Q: What chemical problem does this site on the CoA-binding domain-containing protein from Pseudomonadota pose?

A: It mixes nonpolar side chains with charged and polar ones, across helices and loops. A binder has to cover greasy surface without stranding polar groups away from water. All structures and binding outcomes here are computed, not measured.

Q: The target sequence is: MTDQTSNKDLTAILTTNRRIALVGASAKPDRPSYGVMKFLLNHGYEVIPVNPTLAGTEIHGRRVVATLAEAAPFDMLDLFRRPTEVLAPVREAIQLGAKTIWMQLGVINEDAAHEAENAGLTVIMNRCPAIEIPRLHISGPTP

The starting design, a 64-residue minibinder, is: SEEEERRNKKADFRLLMRLVNVLQELKEKGASVEELKKVIREFRAKAKTEELKEALDGYEKALN

The predicted pose of the binder on its target:
Amino acid sequence: MTDQTSNKDLTAILTTNRRIALVGASAKPDRPSYGVMKFLLNHGYEVIPVNPTLAGTEIHGRRVVATLAEAAPFDMLDLFRRPTEVLAPVREAIQLGAKTIWMQLGVINEDAAHEAENAGLTVIMNRCPAIEIPRLHISGPTP
Amino acid sequence: SEEEERRNKKADFRLLMRLVNVLQELKEKGASVEELKKVIREFRAKAKTEELKEALDGYEKALN
């Protein structure tokens, strides 16, 4: 099932969630997470790239952390992972007090979404901020 | 139809990521707003979904 979040709700999420933990971060320019991370940084979001293999290096000038806990506290978990691999980081984000779970284009996991929603988090699936922000004419997060 | 839409969204996502990289490179080289808009329009012509077309209209409008 695709995400049915209204444009008004999407705008509210993207204007109030400033600090983003980005799981599945990559230093390869042809990977979607690379381009989306740059887009978010250019729009005023604080993005913390998470990748155990790349920990200690930088992506777009941001130090990569090995674990999601090292990115905490954060408002939004942005997931660039296969749908079968999203449940564990979603559970971690719930425990770390995140407000929003954002699963990227092509990433849908209803079980993970239900767990997060039951814990009170907002869930977005199968969407990309690099599409929604320009489509909805959002400047970025508000202070 | 559902499979075609999924394929179109995937293709459009790849198209968008190429655009983001091209725009970044052009901005670093000092490209004019008009040059940037031209590139956005060229990519828009290749977009398969209305969602991406609307987003690219937003990208162009943000340059005003």

Each step is compared with the reference, the best design so far. What does the binder substitution L16Y do?

A: L16, in binder helix 1, rests against the target's A130 and I131. With tyrosine, computed binding goes down sharply. No reliable complex is predicted, perhaps because the larger ring or its hydroxyl suits this nonpolar spot poorly.

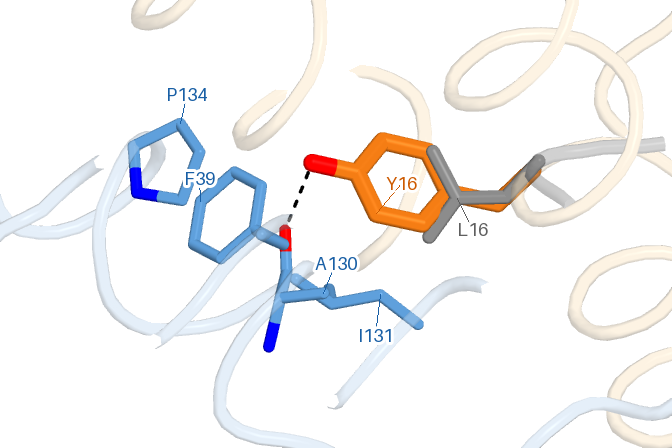
L16Y near target F39, A130, I131 and P134, with the old side chain gray, the new one orange and target residues blue. The close-ups each come from a single predicted structure, whose polar contacts are dashed; the text goes by what most predictions agree on, which may be fewer bonds.

Q: What about K61Q?

A: K61, in helix 3, only grazes the target's H137. Computed binding is essentially unchanged. Glutamine grazes it too, so the charge seems unimportant here, and K61 stays.

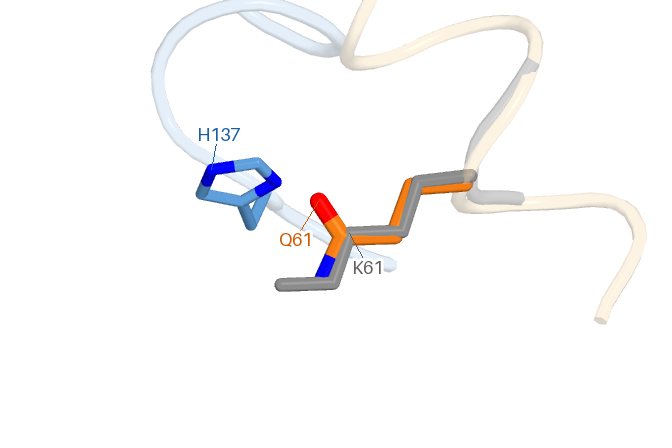
K61Q beside target H137.

Q: And Q24N?

A: Q24, in helix 1, lies against the target's K38. Computed binding goes up, making this the reference. Asparagine keeps that contact and hydrogen-bonds to the target's N42, which the shorter amide may be better placed to reach.

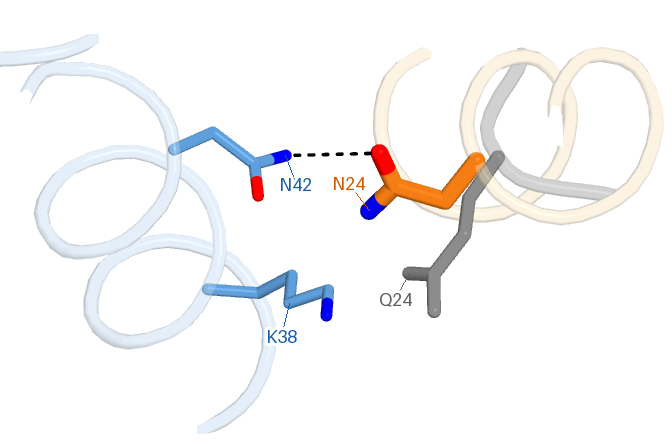
Q24N with target K38 and N42.

Q: What happens with A55G?

A: A55, in helix 3, touches the target's I131. Computed binding goes down steeply, leaving no trustworthy placement of the binder. Glycine probably costs both a snug methyl contact and some helix stability.

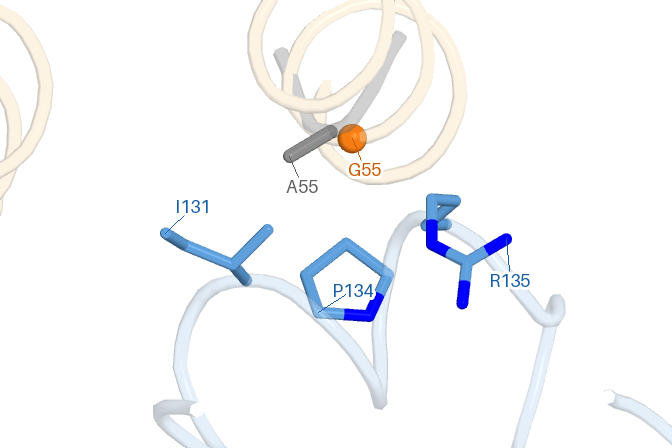
A55G near target I131, P134 and R135.

Q: How does E4Q+R6Q fare?

A: Neither helix 1 residue has a steady target contact. Computed binding goes up, and both substitutions join the reference. Q6 hydrogen-bonds to the target's N126, while Q4 makes no lasting contact. Elsewhere, the binder's E51 and A55 now meet the target's R135, and E54 forms a salt bridge with it. These contacts may explain the gain, but neither substitution is tested alone.

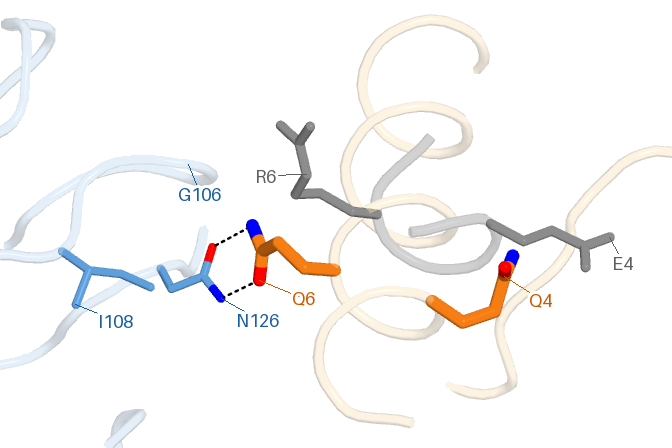
E4Q+R6Q with target G106, I108 and N126.

Q: What comes of L16F+L52V?

A: L16 sits on the target's A130 and I131, while L52, in helix 3, has no consistent contact. Computed binding goes down, and the pair is dropped. F16 keeps the leucine's partners, V52 reaches I131, and binder M17 gains target G35. However, binder Y59 loses its contact with P134 and its hydrogen bond to the A130 backbone. This step cannot separate the two substitutions.

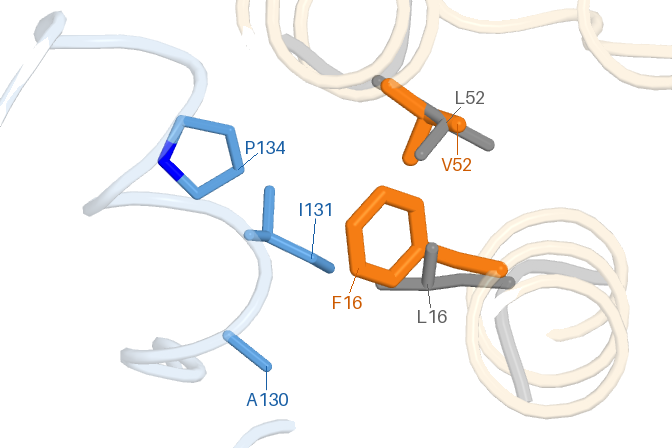
L16F+L52V near target A130, I131 and P134.

Q: What does F13Q do?

A: F13, in helix 1, nestles among the target's P32, V36, L105 and C128. Here computed binding goes down a long way. Glutamine retains only L105, suggesting that a flexible polar chain cannot replace the ring in this hydrophobic pocket.

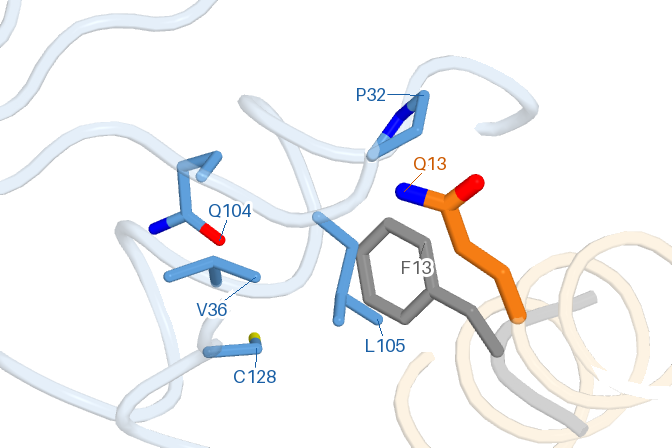
F13Q among target P32, V36, Q104, L105 and C128.

Q: And L16F by itself?

A: The leucine again starts against the target's A130 and I131. Computed binding holds about level, so L16 stays. Phenylalanine keeps both partners, and binder Y59 loses the same contacts as in the paired step. The pair's decline therefore probably comes from L52V or the combination, and is not explained by those losses alone. Since a ring is tolerated, tyrosine's trouble is likely its hydroxyl.

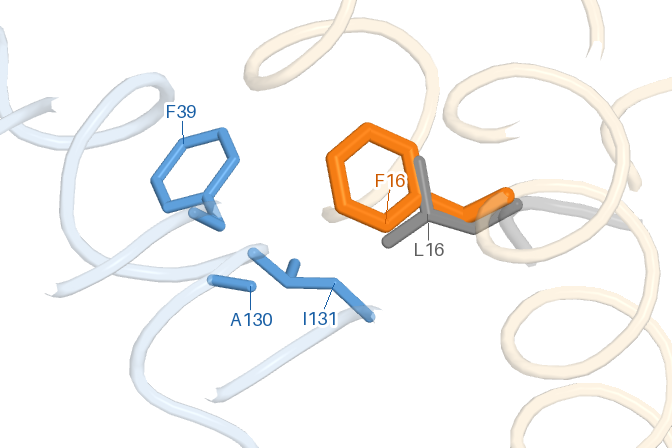
L16F with target F39, A130 and I131.

Q: How about M17L?

A: M17, in helix 1, spans the target's P32 and V36. With leucine, computed binding goes down, and methionine stays. L17 touches only P32, possibly because its shorter, branched chain cannot reach V36.

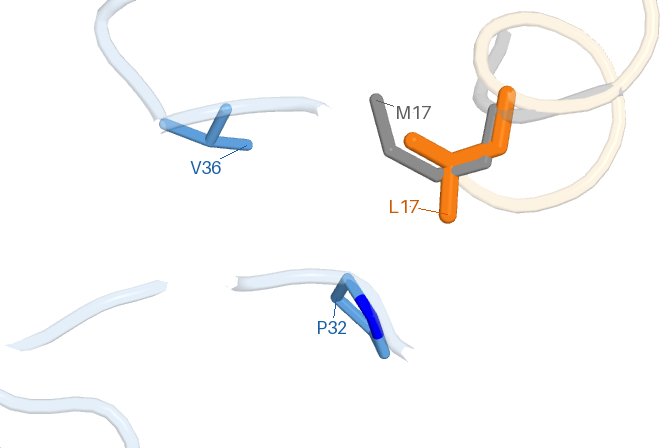
M17L beside target P32 and V36.

Q: What is predicted for F13Q+F43Y?

A: F13 fills the pocket formed by the target's P32, V36, L105 and C128, and F43, in helix 2, has no stable target contact. Computed binding goes down heavily, and no dependable complex emerges. F13Q is damaging enough alone to account for this, so little can be said about F43Y.

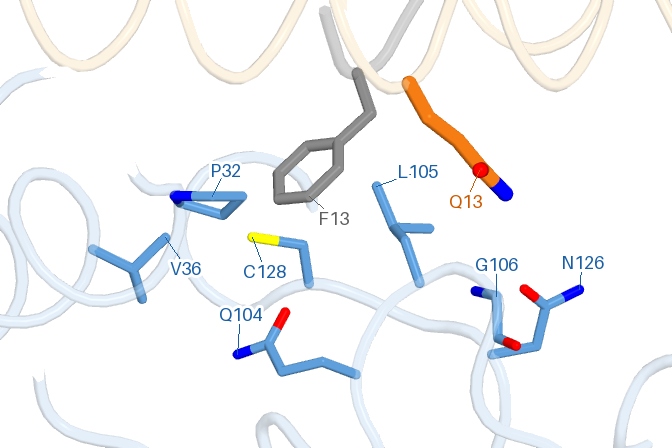
F13Q with target P32, V36, Q104, L105, G106, N126 and C128.

Q: And Y59K?

A: Y59, in helix 3, leans on the target's F39 and P134 and hydrogen-bonds to the A130 backbone. Computed binding goes down by a wide margin. Lysine keeps only P134, and new contacts from binder M17 to G35 and A55 to P134 do not compensate. L16F removes the hydrogen bond with little effect, so the likelier costs are losing the ring against F39 and bringing a charge to nonpolar surface.

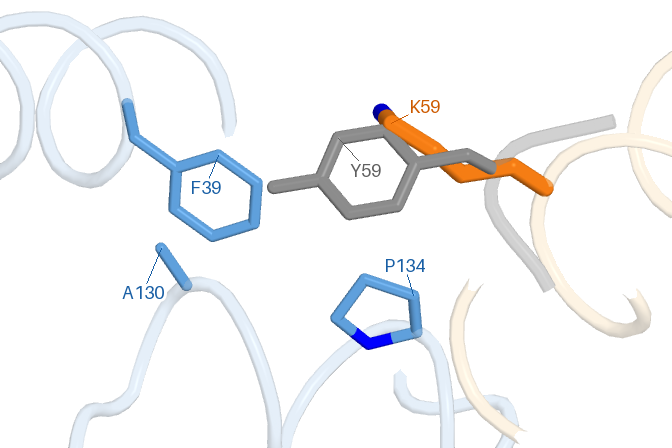
Y59K near target F39, A130 and P134.

Q: What follows from E51K?

A: E51, in helix 3, lies along the target's R135. Computed binding goes down markedly. Lysine touches I131 and R135 and forms a salt bridge with the target's E132, but sits near the positive R127 and R135. Binder N24 regains its hydrogen bond to N42, while Q6 loses its bond to N126, and the E54 salt bridge and A55 contact with R135 disappear. Charge repulsion plausibly unsettles the interface.

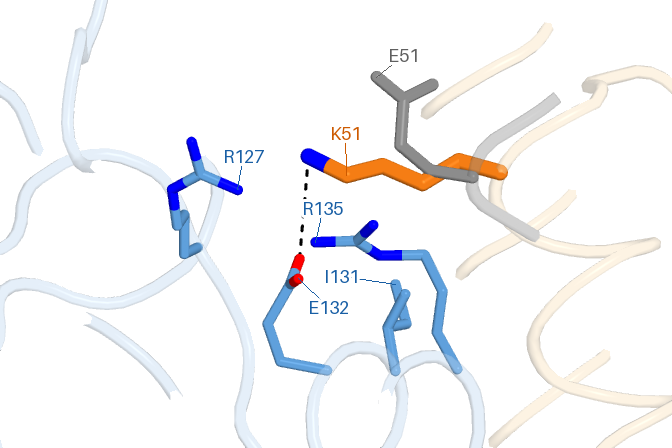
E51K among target R127, I131, E132 and R135.

Q: What about K10M?

A: K10, in helix 1, just brushes the target's G106. Computed binding goes up substantially, and this becomes the reference. Methionine settles against both L105 and G106. It offers similar reach without the charge, which probably lets it cover this nonpolar loop surface.

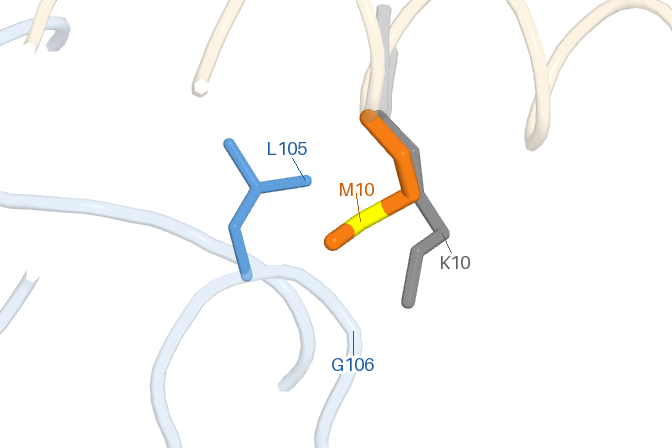
K10M beside target L105 and G106.

Q: How does M17L do with M10 present?

A: M17 still bridges the target's P32 and V36. This time computed binding stays about the same, and M17 is retained. Leucine again touches only P32, so the contacts do not explain the different outcome. Perhaps M10 makes V36 contact at this position less necessary.

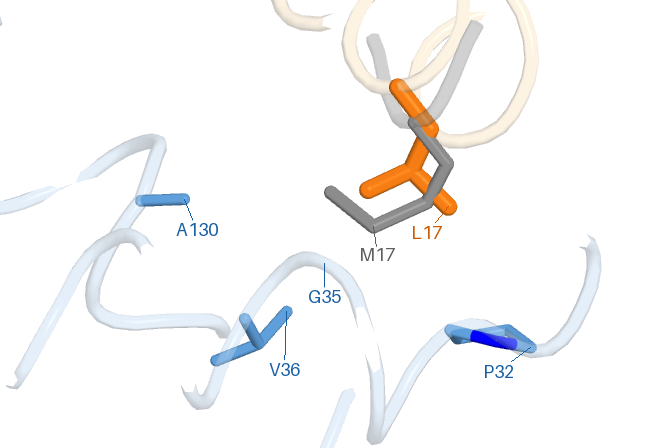
M17L with target P32, G35, V36 and A130.

Q: And E51A?

A: The glutamate rests against the target's R135. Computed binding hardly moves, so the reference stands. Alanine only skims I131 and R135. The negative charge thus appears dispensable, which suggests that E51K suffers from what lysine adds.

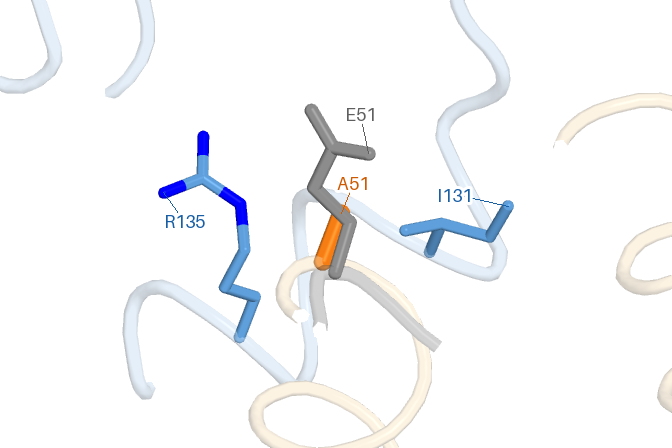
E51A near target I131 and R135.

Q: What does F13P do?

A: F13 is still seated among the target's P32, V36, L105 and C128. Computed binding goes down drastically, with no credible bound arrangement. Proline removes the aromatic ring and, lacking a backbone NH, probably distorts helix 1 as well.

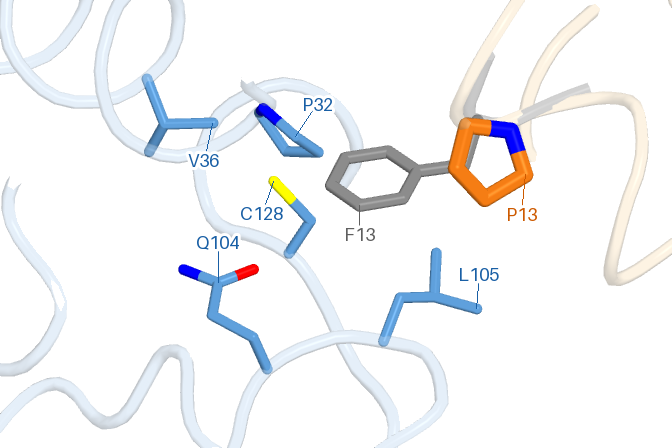
F13P laid onto the earlier design's pose, with target P32, V36, Q104, L105 and C128.

Q: How does M10T fare?

A: M10 covers the target's L105 and G106. With threonine, computed binding goes down, and M10 stays. T10 makes only a glancing contact with L105, probably being too short and polar to cover the loop.

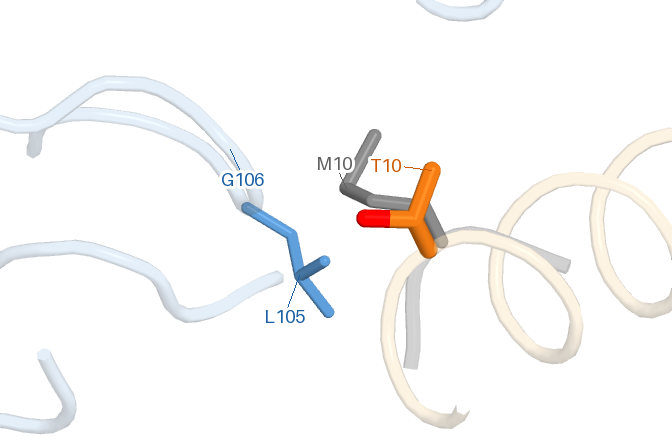
M10T beside target L105 and G106.

Q: Which design is best overall?

A: The one carrying E4Q+R6Q+K10M+Q24N. Its computed binding is far above the start's, and its interface is confidently predicted.

Its sequence is: SEEQEQRNKMADFRLLMRLVNVLNELKEKGASVEELKKVIREFRAKAKTEELKEALDGYEKALN

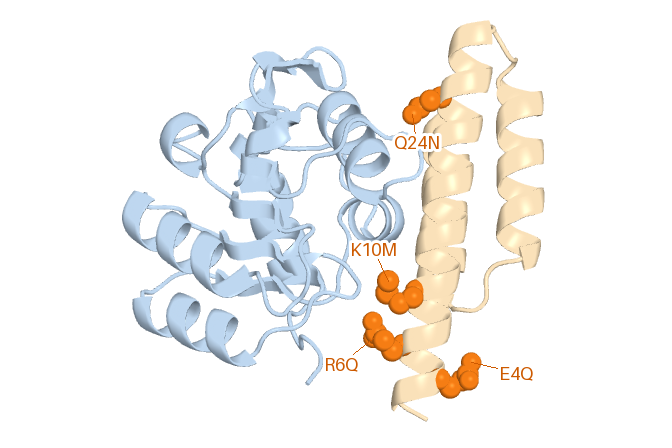
The final complex, with the target pale blue, the binder pale orange and side chains that differ from the start as orange spheres.

Q: What does this target want from a binder?

A: The predictions favor a nonpolar face on helix 1: an aromatic F13 in the target's P32, V36, L105 and C128 pocket, a long uncharged M10 over L105 and G106, and leucine or phenylalanine at 16 against A130 and I131. Methionine is the safer choice at 17, although leucine is tolerated alongside M10. On helix 3, they favor A55 against I131 and the Y59 ring against F39 and P134.

Amides suit the edges. Q6, introduced together with Q4, bonds to the target's N126, and N24 improves computed binding, though its contacts do not persist in the final model. Position 51 accepts glutamate or alanine, and 61 accepts lysine or glutamine.

The predictions disfavor lysine at 51, near the target's arginines, and lysine or threonine at 10. They also argue against glutamine or proline at 13, tyrosine at 16, glycine at 55, lysine at 59, and pairing L16F with L52V.